# Minibinder design against a Psychrobacter PaaX family regulator

The target is the PaaX family transcriptional regulator C-terminal domain-containing protein from Psychrobacter.

Target sequence: MTEWDSTWIAVTTGGLPRSDRKVLRARARARSLLGFRELDTGLYLRPNNLSGGVDTVRARLLDLGLGEEAAVFKASVFDSVRQEKALSLWSDMQLEASYKEISQRLNDWLATKDKLPREAALRDVYLLGDAGIRSVIFDPLLPAPLVNETERQQFFATVRRFNNEGRRLWYAFFKESNL

Starting binder: MLSRKQYYKLLIISALLGVANLVIDHMDLELITESRESIEDVIEKVENMSEEELKKIAKKVIKNAKDIAKKIGSKNPEQAQKVDAFLNDLEKSL

All structures and binding effects described here are computed rather than measured.

## Round 1: L10S

L10S, in binder helix 1, leaves predicted binding about the same. Leucine lies against target L122 and W170, whereas serine gives up L122 but stays on W170 and hydrogen-bonds to it. The new bond may offset the lost hydrophobic contact. The starting design remains the parent sequence.

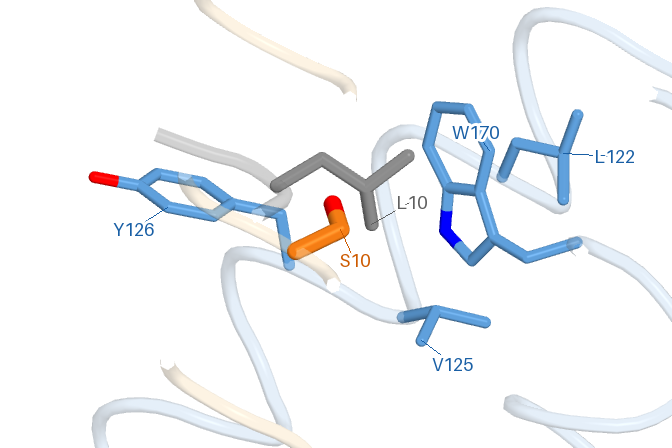
L10S near target L122, Y126 and W170, with the old side chain gray, the new one orange and target residues blue. The close-ups each come from a single predicted structure, whose polar contacts are dashed; only those that persist from model to model count as bonds in the text.

## Round 2: V19T

V19T, also in helix 1, is computed to be neutral. Valine only grazes target I137, and the similarly sized but polar threonine makes no lasting contact, so this position probably contributes little. The change is not kept.

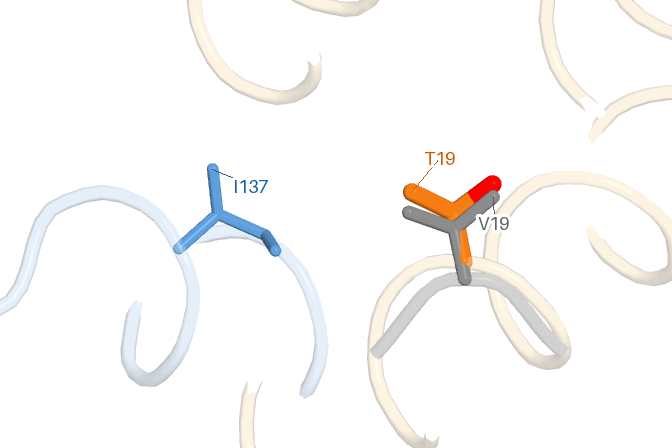
V19T beside target I137.

## Round 3: L10M and D89L

Together, L10M and D89L give a predicted gain. In helix 1, methionine keeps target W170 and trades L122 for Y126. In helix 4, leucine gives up aspartate's contact with target W170 and its hydrogen bond to Y171, resting instead against Y171, F174 and K175. Binder Y7 and L11 also reach target F174.

Flexible methionine may fit well between aromatic rings, and leucine plausibly suits this surface better than a charge that is costly to strip of water. Neither change is tested alone, so they share the credit. Both enter the parent sequence.

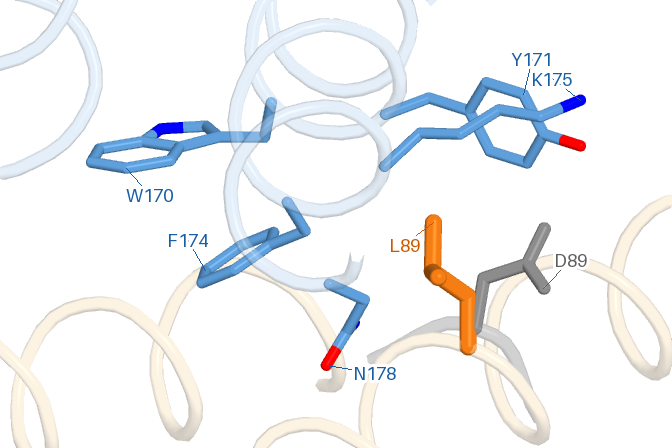
D89L among target W170, Y171, F174 and K175.

## Round 4: L2R and R36M

With L2R and R36M, the design is expected to be a much weaker binder. In the N-terminal loop, leucine touches target F173, while arginine finds no stable partner. In helix 2, methionine preserves R36's packing against target L33, I137 and F138, but cannot make its hydrogen bonds to the backbone of L33, I137 and D139. Binder helix 1 also loses contacts with target I133 and a backbone hydrogen bond to N163.

Losing the arginine anchor is a plausible cause, though its effect cannot be separated from that of L2R. Both changes are discarded.

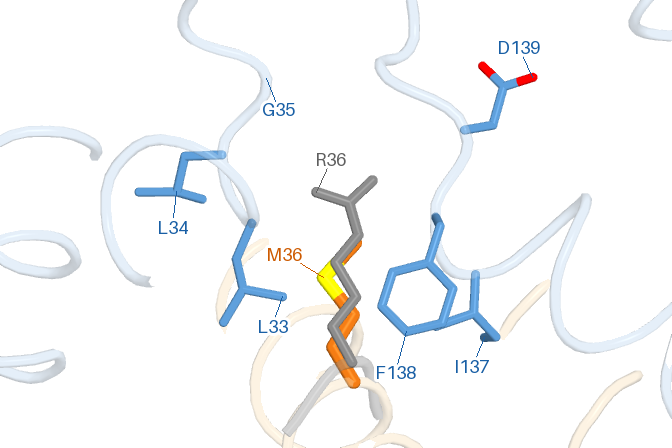
R36M near target L33, I137, F138 and D139.

## Round 5: L89F

L89F, in helix 4, makes little predicted difference. Phenylalanine meets the same target residues as leucine: Y171, F174 and K175. The patch appears to accept either hydrophobic shape, with no evident reward for a ring. The parent sequence keeps leucine.

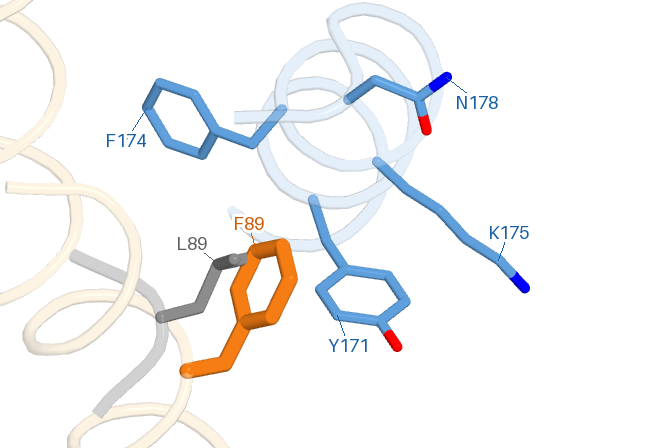
L89F against target Y171, F174 and K175.

## Round 6: S93K

S93K, near the binder's C-terminus, is predicted to bind about as well as the parent sequence. Serine hydrogen-bonds to target N178; the longer lysine instead lies along F174 and bonds to the backbone of F174 and S177. This looks like an even exchange, and serine stays.

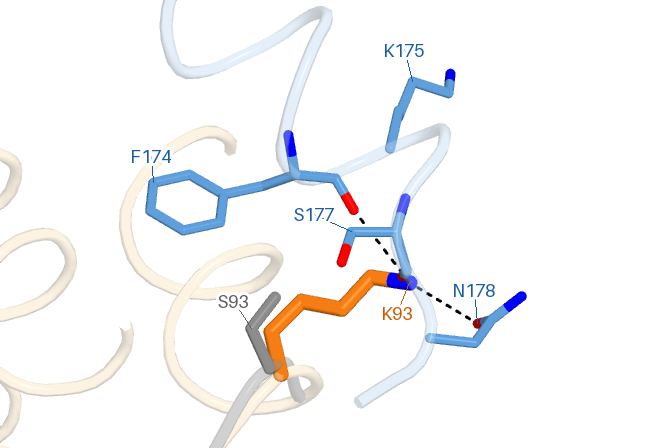
S93K near target F174, S177 and N178.

## Round 7: E34D and E37Q

The helix 2 pair E34D and E37Q brings no clear predicted gain or loss. Uncharged Q37 still touches target L33 but loses the glutamate's salt bridges to R29 and R60. Meanwhile D34 forms a salt bridge to R60, which E34 hardly reaches. One change may compensate for the other, so E37's charge is not shown to be dispensable. Neither is kept.

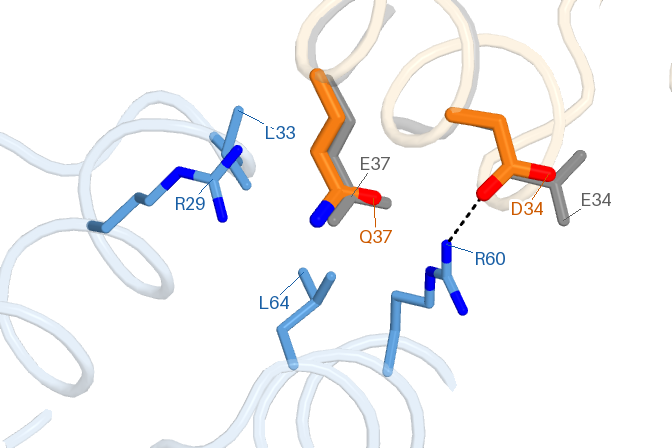
E34D and E37Q near target R29, L33 and R60.

## Round 8: S14F and E40N

Combining S14F and E40N has little effect on computed binding. In helix 1, serine only brushes the target, while phenylalanine reaches L122, V125, G166 and W170. In helix 2, asparagine loses the salt bridge from E40 to target R29 and touches F138 instead. Better hydrophobic filling may be cancelled by the lost charge pair, or both may matter little. The parent sequence stands.

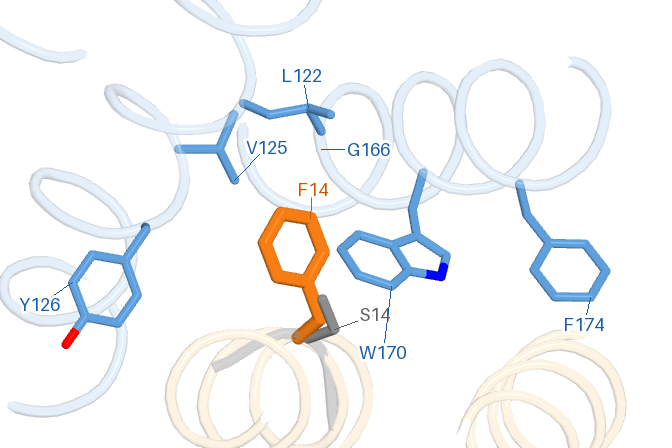
S14F among target L122, V125, G166 and W170.

## Round 9: L17S

L17S, in helix 1, is predicted to strengthen binding. Serine retains contact with target I133 and N163, including the backbone hydrogen bond to N163, but no longer reaches G129 or R167. Nearby, binder Y7 and L11 move from target F174 to W170, and M10 picks up L122.

Those shifts also occur in round 8 without a gain, so the contacts alone do not explain the result. A smaller, polar side chain may relieve crowding beside target N163. L17S joins the parent sequence.

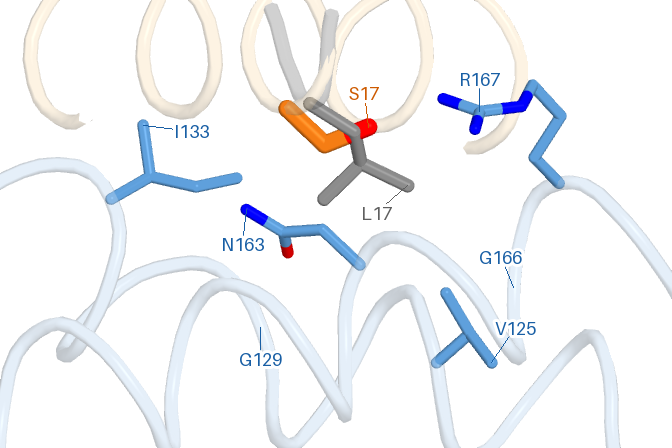
L17S near target G129, I133, N163 and R167.

## Round 10: I13Y

Predicted binding holds steady with I13Y in helix 1. Both side chains lie against target Y126 and D130, suggesting room for a ring but little use for the extra bulk. Isoleucine is retained.

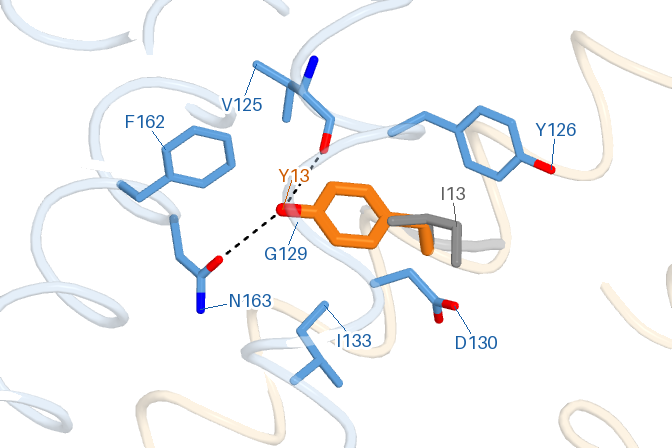
I13Y beside target Y126 and D130.

## Round 11: Q6E

Q6E, early in helix 1, is computed to be neither favorable nor unfavorable. Glutamine rests on target Y126, while glutamate leaves it for a salt bridge with R123. Competition from water may limit the value of that charge pair. The change is not adopted.

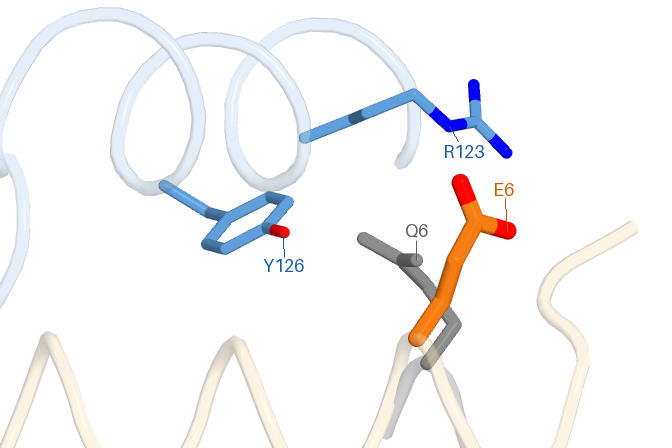
Q6E near target R123 and Y126.

## Round 12: L29P

L29P, at the start of helix 2, yields an equivalent predicted binder. Proline keeps target T56 and R60 but exchanges L34 and V57 for L50 and S51. Binder M27 gains a backbone hydrogen bond to target S51, while binder I24 and S35 lose contact with target V159 and I137, respectively. Proline is often tolerated in a helix's first turn, and here it seems simply to rearrange the packing. Leucine stays.

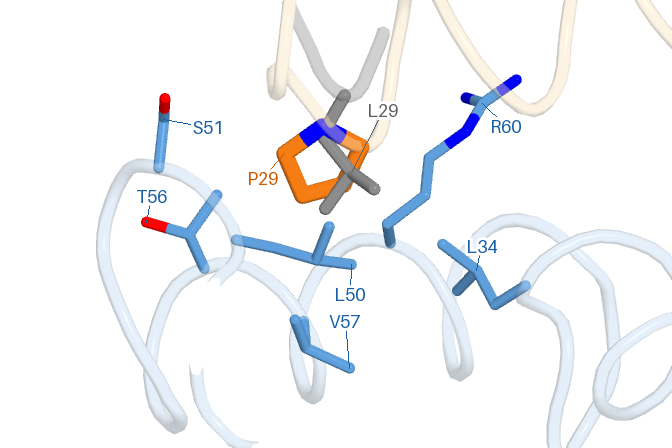
L29P among target L34, L50, S51, T56, V57 and R60.

## Round 13: I43L

No appreciable predicted change follows from I43L in helix 2. Either isomer leans on target R134, so the branching pattern appears unimportant. The parent sequence is unchanged.

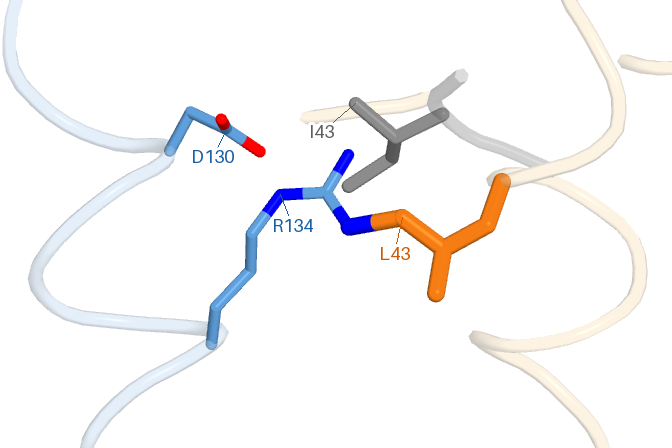
I43L near target D130 and R134.

## Round 14: L2I and I13Y

Pairing L2I with I13Y leaves the design level with the parent sequence in predicted binding. In the N-terminal loop, leucine just skims target R123, while isoleucine contacts E119. Tyrosine again keeps target Y126 and D130. Since I13Y alone is neutral, L2I probably adds little too. Neither is carried forward.

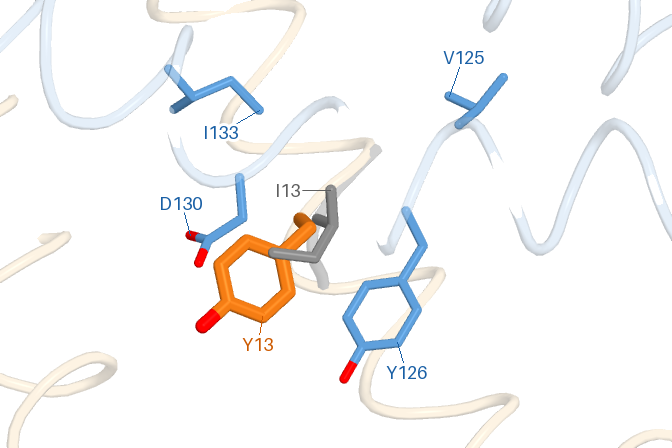
I13Y near target Y126, D130 and I133.

## Round 15: T33V

T33V, in helix 2, is expected to bind much as the parent sequence does. Valine preserves the packing against target L34, R60 and L64 but lacks threonine's hydrogen bond to R60. Shape may matter more here than the hydroxyl. Threonine remains.

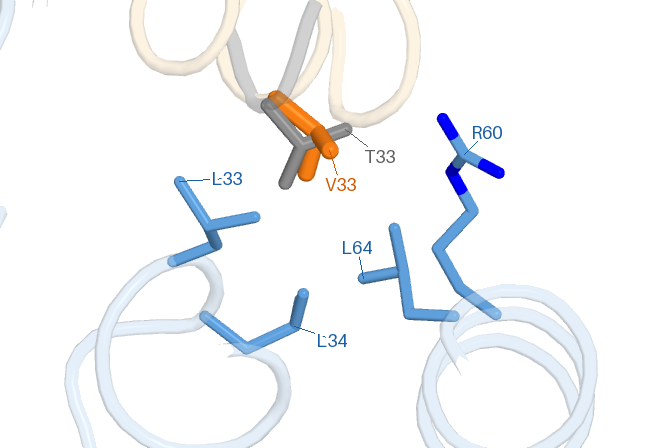
T33V against target L34, R60 and L64.

## The best design

The best design carries L10M, L17S and D89L. It is predicted to bind far better than the starting binder, and its interface is modelled with confidence.

Final binder: MLSRKQYYKMLIISALSGVANLVIDHMDLELITESRESIEDVIEKVENMSEEELKKIAKKVIKNAKDIAKKIGSKNPEQAQKVDAFLNLLEKSL

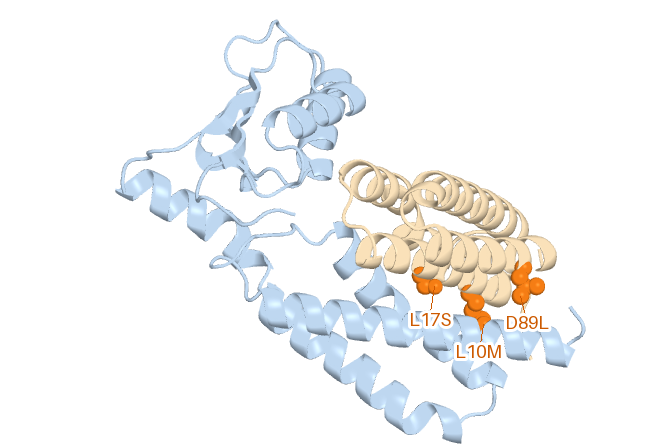
The final complex, with the target pale blue, the binder pale orange and side chains that differ from the start as orange spheres.

## What this target wants

The predictions favor hydrophobic cover for the target's aromatic residues: binder M10 against Y126 and W170, and leucine or phenylalanine at binder position 89 against Y171 and F174. Binder Y7, L11, F86 and L90 add further cover. At binder position 17, beside target I133 and N163, they prefer a small serine to leucine.

In helix 2, they support keeping binder R36, whose side chain bonds to the target backbone, and acidic partners for target R29 and R60. The model also relies on positions never varied: binder N21 hydrogen-bonds to target N163 and N164, D25 pairs with R160, and I24, M27 and I39 supply hydrophobic packing.

Binder positions 6, 13, 19, 29, 33, 43 and 93 tolerate the alternatives tried, and extra bulk or a new salt bridge does not by itself promise a predicted gain. The clearest thing to avoid is combining L2R with R36M, which removes the backbone anchor and comes with a large predicted loss.